Interviewer: How does the starting design, a 64-residue minibinder, sit on its target, the bacterial Cys-tRNA(Pro)/Cys-tRNA(Cys) deacylase?

Target: MEFKNNVTRLLNSKKIPYRIHTYDYDAGIHSATEVAEAIGLPPAQVFKTLVVLADQPNHKPMLVVVPGPETLDLKALARAVGIKRARMASHDQAEALTGLQTGGISPLALINRGFSVYLDHRALAFETIAVSAGQRGANVELPVQALIKLVGARVIRL

Starting design: MARDASPAERRRVRRALLGLLRAFGNPSSFIRAQLEWVRRHGKDPEMAALYLEVLDEIERERRQ

This is the structural model for those sequences.
Amino acid sequence: MEFKNNVTRLLNSKKIPYRIHTYDYDAGIHSATEVAEAIGLPPAQVFKTLVVLADQPNHKPMLVVVPGPETLDLKALARAVGIKRARMASHDQAEALTGLQTGGISPLALINRGFSVYLDHRALAFETIAVSAGQRGANVELPVQALIKLVGARVIRL
Amino acid sequence: MARDASPAERRRVRRALLGLLRAFGNPSSFIRAQLEWVRRHGKDPEMAALYLEVLDEIERERRQ
Repeated sequence: MEFKNNVTRLLNSKKIPYRIHTYDYDAGIHSATEVAEAIGLPPAQVFKTLVVLADQPNHKPMLVVVPGPETLDLKALARAVGIKRARMASHDQAEALTGLQTGGISPLALINRGFSVYLDHRALAFETIAVSAGQRGANVELPVQALIKLVGARVIRL
Repeated sequence: MARDASPAERRRVRRALLGLLRAFGNPSSFIRAQLEWVRRHGKDPEMAALYLEVLDEIERERRQ
């Protein structure tokens, strides 16, 4: 019995190879480092998706996909994107904008929802990376190039 | 569930919305469109409904 949701249906429809990794979120496995340990992948290969606001009225909200162990440098992001200032959405704001729970936010679940997607260049060190499958307790591992194309990610150096 | 929210939960929702309106403008068709999408398609439509209710309150206050 395999995990199924809108993200796996999308990947199947595009014939993109992927692997699902489940973990027990309710047992307290929450951080990307803890998730990586639980699913048996290097922490640097498990990416988290952060919701970031530009504080500019006409700028789209951003999904910034970075290695799980990394803390996002908002000034570096603002320079890379070409905006004056970037601000982290609070957990409540992220959930209100996405309809997803923190810990389950995925660019694959937010295609065509008005978000700009940025992928940390360190993803290119891997053939595949893992991101949330769009819900707590499940990550999807897929080819980096397929992810970039599918979500329209701009690769940036942070 | 949206109509049954505690005063503390409503204050938390209001604080989150005021922050979003600062970032996207007030009134914001984008924020409303996202919340409506979440209400129709998301896992917690009652929470999205609460956000929409509080957004309506904020916009009414601004029109006085």

Designer: All structures and binding effects here are computed, and none of these binders has been made or tested. On helix 1, Arg12 forms a salt bridge with target Asp92, while Leu20, Ala23 and Phe24 cover a hydrophobic patch of target Leu53, Pro61 and Leu97. Helix 2 meets target Pro61, Ala96, Gly99 and Arg113, and Tyr51 on helix 3 also rests against that alanine.

Interviewer: What does the binder replacement R12Y do?

Designer: Predicted binding is greatly reduced. Arg12 lies against target Asp92 and pairs with its charge. Tyrosine cannot form that salt bridge, which may be why the variant has no reliable modelled position.

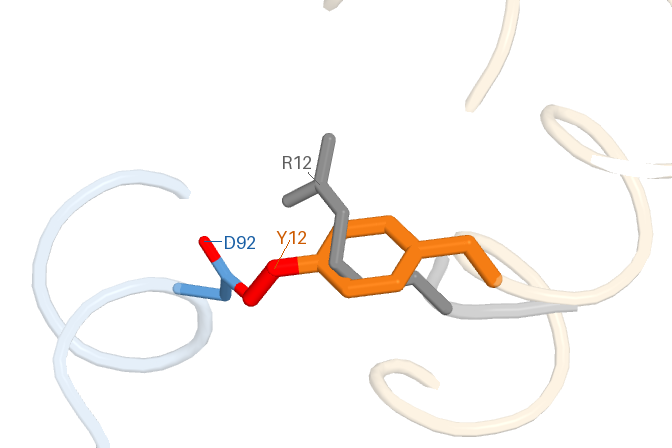
R12Y is shown near target Asp92, with the old side chain gray, the new one orange and target residues blue. The close-ups each come from a single predicted structure, whose polar contacts are dashed; only those that persist from model to model count as bonds in the text.

Interviewer: And F30L+Y51A?

Designer: The pair is predicted to be very damaging. Phe30 on helix 2 contacts target Pro61, and Tyr51 covers target Ala96. Removing both rings probably costs hydrophobic contact, but the docking becomes uncertain and their effects cannot be separated.

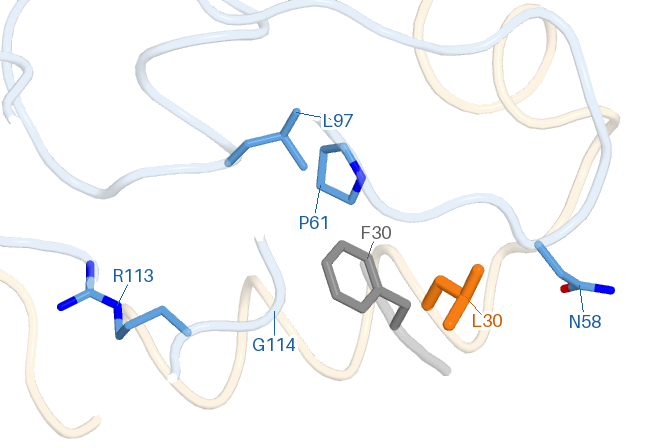
F30L is shown with target Pro61, Leu97 and Arg113.

Interviewer: What about L35Q?

Designer: It sharply reduces predicted binding. Leu35 on helix 2 sits against target Ala96, whose methyl group offers a polar amide no partner. Glutamine is plausibly costly to bury there.

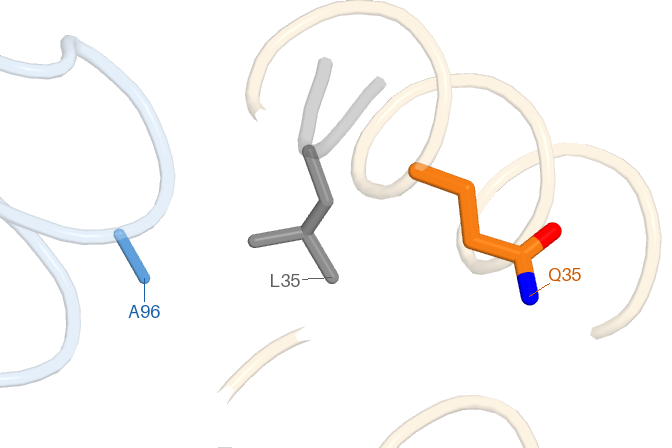
L35Q is overlaid on the earlier pose beside target Ala96.

Interviewer: How does D44N fare?

Designer: Predicted binding is reduced. Asp44 lies in a binder loop with no lasting target contact, yet the variant's placement is uncertain. The contacts don't explain this result.

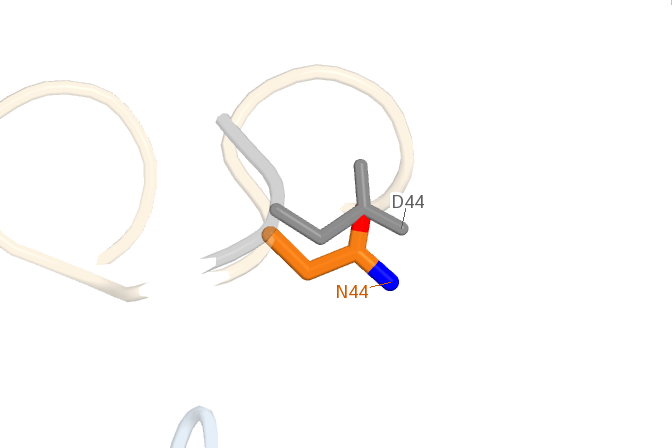
D44N is shown with no target residue close enough to draw.

Interviewer: What happens with F24M?

Designer: It is predicted to be highly damaging. Phe24 spans target Leu53, Pro61 and Leu97. Methionine is also hydrophobic but gives no dependable complex, suggesting that the ring's flat, rigid shape matters.

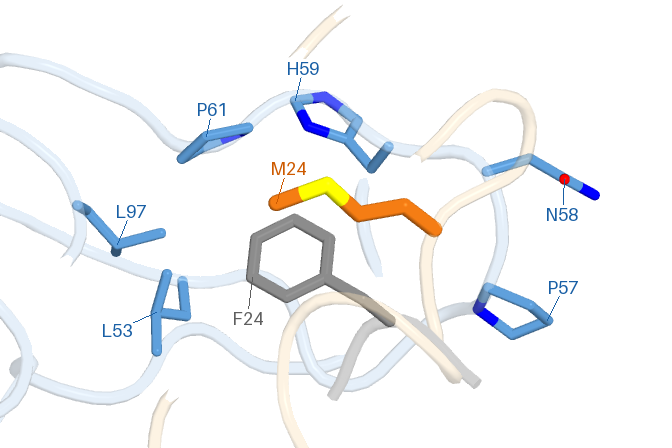
F24M is shown among target Leu53, Pro61 and Leu97.

Interviewer: And F24Y+W37Y?

Designer: Together they reduce predicted binding. One adds a hydroxyl at the hydrophobic patch, and the other shrinks the helix 2 ring lying against target Arg113. The new contacts are unclear, and this trial cannot assign the loss to either.

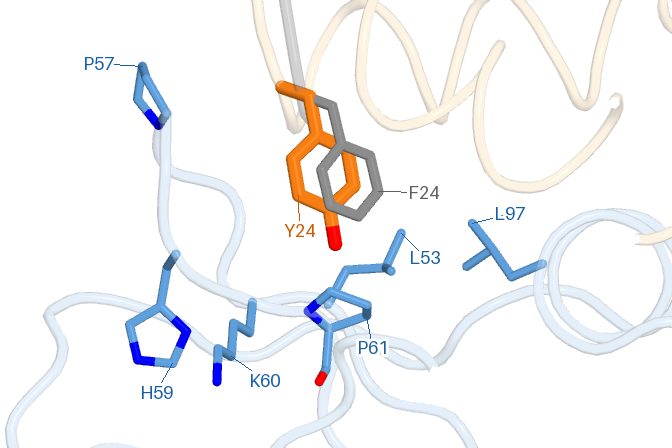
F24Y is shown with target Leu53, Pro61 and Leu97.

Interviewer: What comes of V38N+K43P?

Designer: A large reduction in predicted binding, with no settled pose. Val38 on helix 2 contacts target Gly99, and Lys43 in the following loop grazes target Gln135. Asparagine adds polarity and proline restricts the backbone, so either could be responsible.

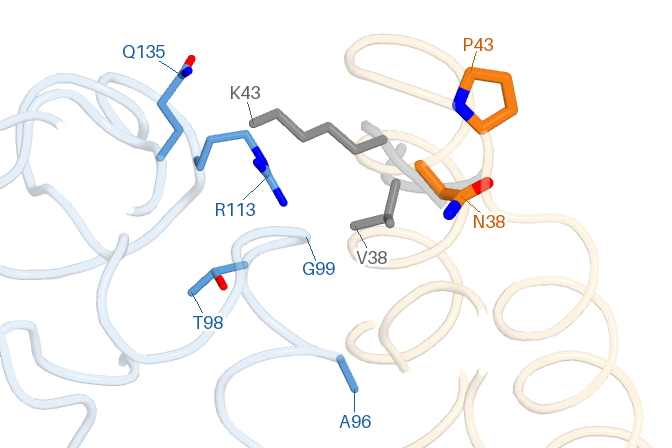
V38N+K43P is overlaid on the earlier pose near target Gly99, Arg113 and Gln135.

Interviewer: How about F24W+F30W?

Designer: That is predicted to be severely damaging. Both binder phenylalanines meet target Pro61. Two larger rings may crowd that shared surface, although the modelled complex is too uncertain to show it.

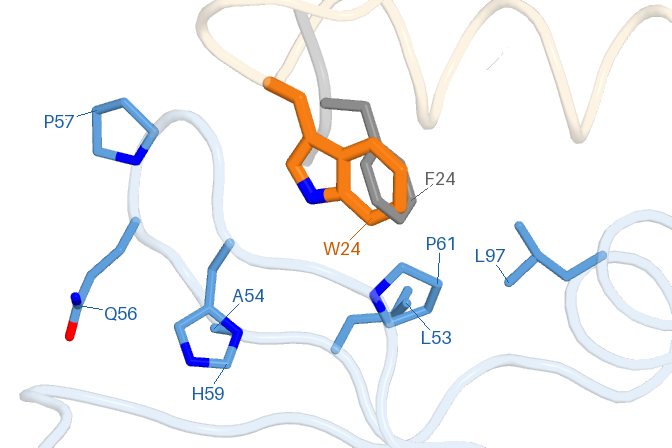
F24W is shown beside target Leu53, Pro61 and Leu97.

Interviewer: And V38N alone?

Designer: Predicted binding is improved, and this becomes the current lead. Asn38 keeps valine's contact with target Gly99 and adds hydrogen bonds to the target's Ala96 backbone and to Arg113. Its amide, both donor and acceptor, seems to suit this polar spot. Binder Ala16 also gains contact with target Asp92. This points to proline as the problem in the earlier pair.

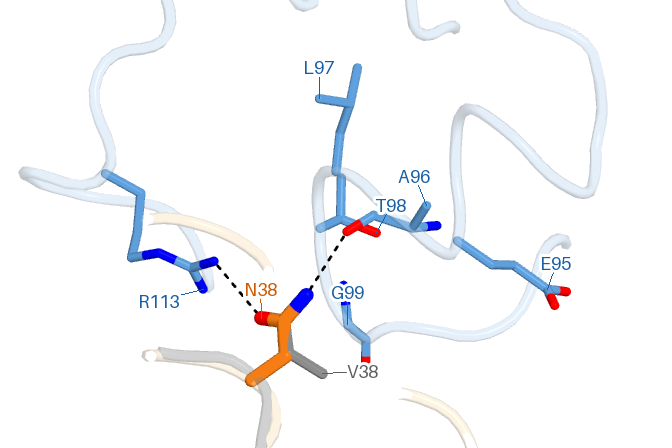
V38N is shown with target Ala96, Gly99 and Arg113.

Interviewer: What does N38F+Y51V do to the current lead?

Designer: It greatly reduces predicted binding and leaves the docking unresolved. Phenylalanine cannot make Asn38's side-chain hydrogen bonds. Valine may not reach as far as Tyr51, which here touches target Ala96 and hydrogen-bonds to the backbone of target Asp92. Either loss could matter.

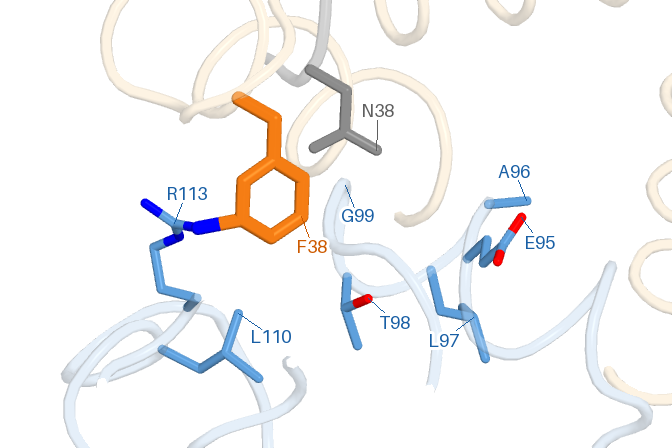
N38F is shown near target Ala96, Gly99 and Arg113.

Interviewer: What about M1R+W37Y?

Designer: The pair is predicted to be advantageous, and both join V38N in the current lead. Binder position 1 has no stable target contact before or after, and Tyr37 lies against target Arg113 as tryptophan does. Asn38 gains a hydrogen bond to the backbone of target Leu97, while Ala16 loses its contact with target Asp92. The smaller ring may let helix 2 settle differently, but neither replacement can be credited alone.

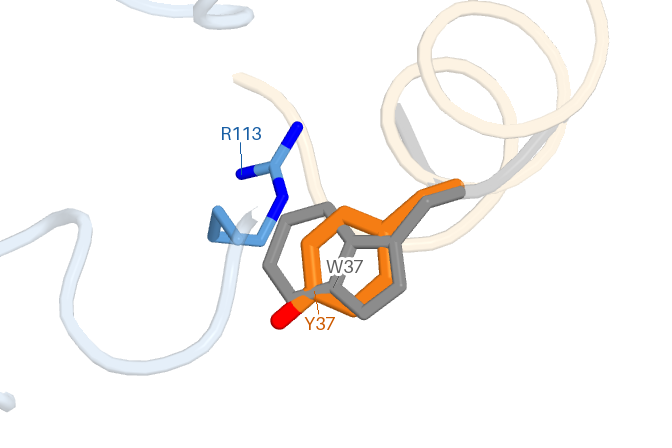
W37Y is shown beside target Arg113.

Interviewer: How does R12K+Q34I fare?

Designer: Predicted binding is much reduced. Lys12 keeps the salt bridge to target Asp92 but loses arginine's packing there. On helix 2, Gln34 hydrogen-bonds to target Arg113, including its backbone, whereas Ile34 leans on target Leu97. That new hydrophobic contact apparently cannot offset the combined losses.

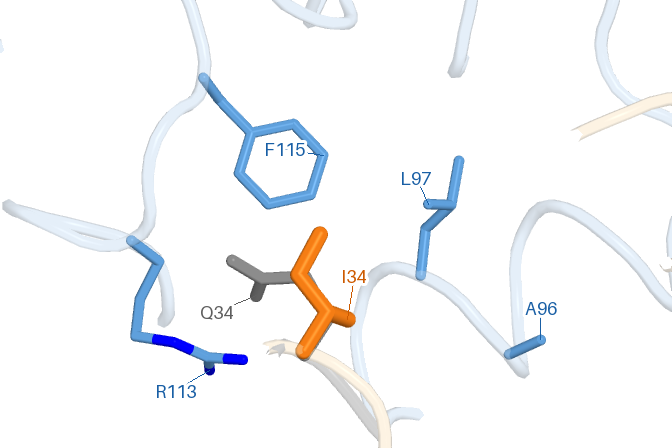
Q34I is shown with target Leu97 and Arg113.

Interviewer: And L20N?

Designer: It is predicted to be very damaging. Leu20 rests on target Gln93 and Leu97. The shorter, polar asparagine probably covers that surface poorly, and no convincing pose emerges.

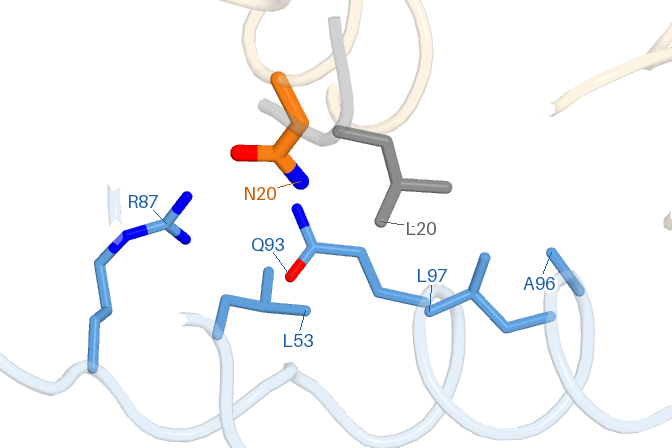
L20N is overlaid on the earlier pose near target Gln93 and Leu97.

Interviewer: What happens with N38S?

Designer: Predicted binding is reduced. Serine only brushes target Ala96, Thr98 and Gly99, and seems too short to reproduce asparagine's hydrogen bonds. Binder Lys43 also loses the contacts it has in the current lead, a backbone-to-backbone hydrogen bond with target Gly99 and packing against target Leu100.

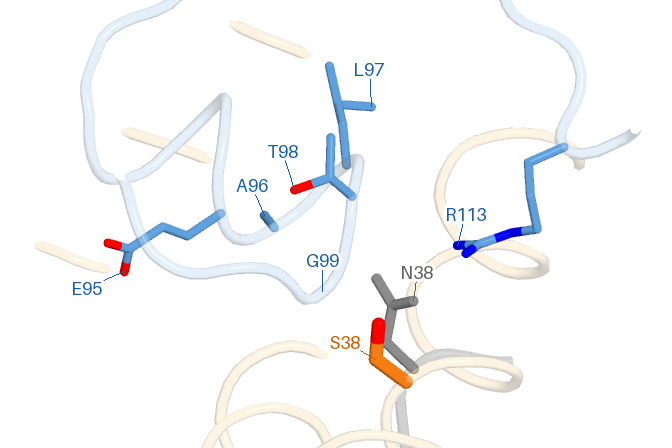
N38S is shown with target Ala96, Thr98 and Gly99.

Interviewer: And N38L?

Designer: Here predicted binding is greatly reduced, with no clear placement. Leucine is close to asparagine in size but its side chain cannot hydrogen-bond to the target's backbone or Arg113, so filling the space appears insufficient.

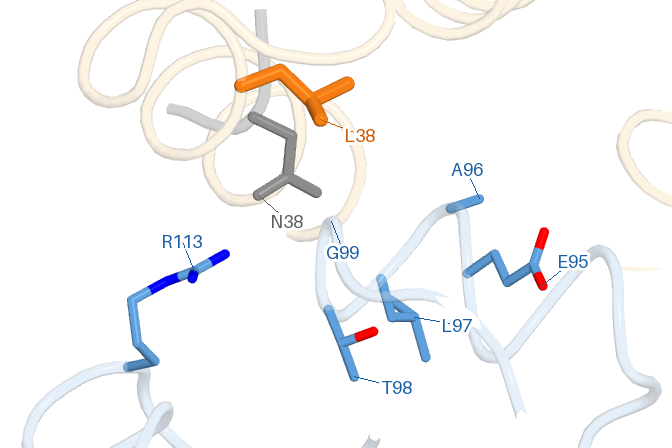
N38L is overlaid on the earlier pose among target Ala96, Leu97, Gly99 and Arg113.

Interviewer: What does K43L do?

Designer: It is predicted to be highly damaging. In principle, leucine could keep Lys43's backbone bond to target Gly99 and its contact with target Leu100, so those contacts don't readily explain the loss. The loop may change shape, but the pose is too uncertain to tell.

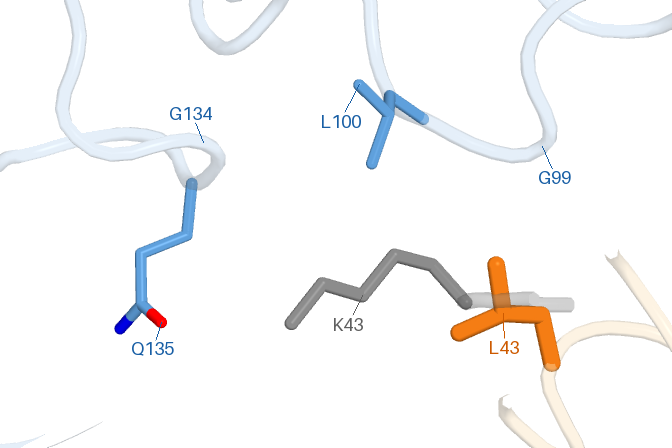
K43L is overlaid on the earlier pose near target Gly99, Leu100 and Gln135.

Interviewer: How about Y51R?

Designer: Predicted binding is improved, and the replacement is kept. Arg51 still rests on target Ala96 but lacks tyrosine's hydrogen bond to the backbone of target Asp92. Binder Ala16 regains contact with that aspartate, while Asn38 loses its bond to target Leu97 and Lys43 leaves target Gly99 and Leu100. These changes don't account for the gain. A positive charge near target Asp92 and Glu95 may help, although no salt bridge from Arg51 is modelled.

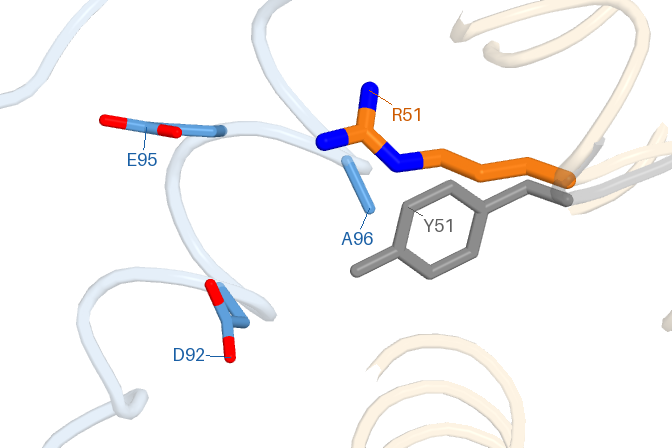
Y51R is shown with target Asp92, Glu95 and Ala96.

Interviewer: Which design is best overall?

Designer: The one carrying M1R+W37Y+V38N+Y51R. Its predicted binding is greatly improved over the start, and its interface is modelled with confidence.

Final design: RARDASPAERRRVRRALLGLLRAFGNPSSFIRAQLEYNRRHGKDPEMAALRLEVLDEIERERRQ

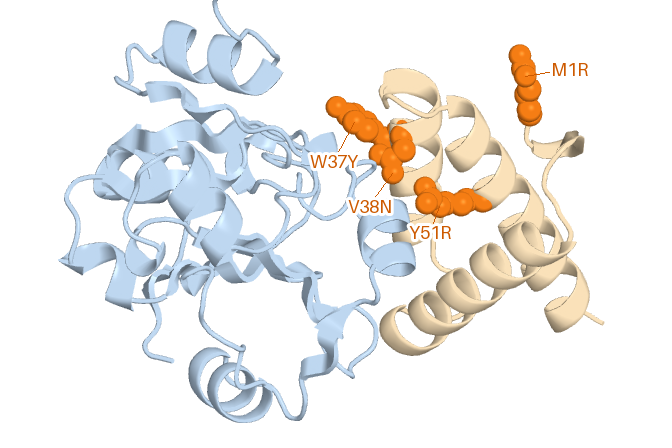
The final complex is shown with the target pale blue, the binder pale orange and the side chains changed by M1R+W37Y+V38N+Y51R as orange spheres.

Interviewer: What does this target want from a binder?

Designer: The predictions favor a closely fitted hydrophobic center, with binder Leu20, Ala23, Phe24 and Phe30 over target Leu53, Pro61 and Leu97, and binder Leu35 on target Ala96. Beside it they favor amides at binder positions 34 and 38, which hydrogen-bond to target Arg113 and the nearby backbone, and an aromatic ring at 37 against that arginine. Asparagine at 38 outperforms valine, serine and leucine. Arginine suits binder positions 12 and 51, near the target's acidic Asp92.

They disfavor polar replacements at binder positions 20 and 35, tyrosine at 12, and the loop replacements K43L and D44N. Every variant that alters Phe24 also fares worse, as do those altering Phe30 or Gln34, though the evidence for those two comes only from paired replacements.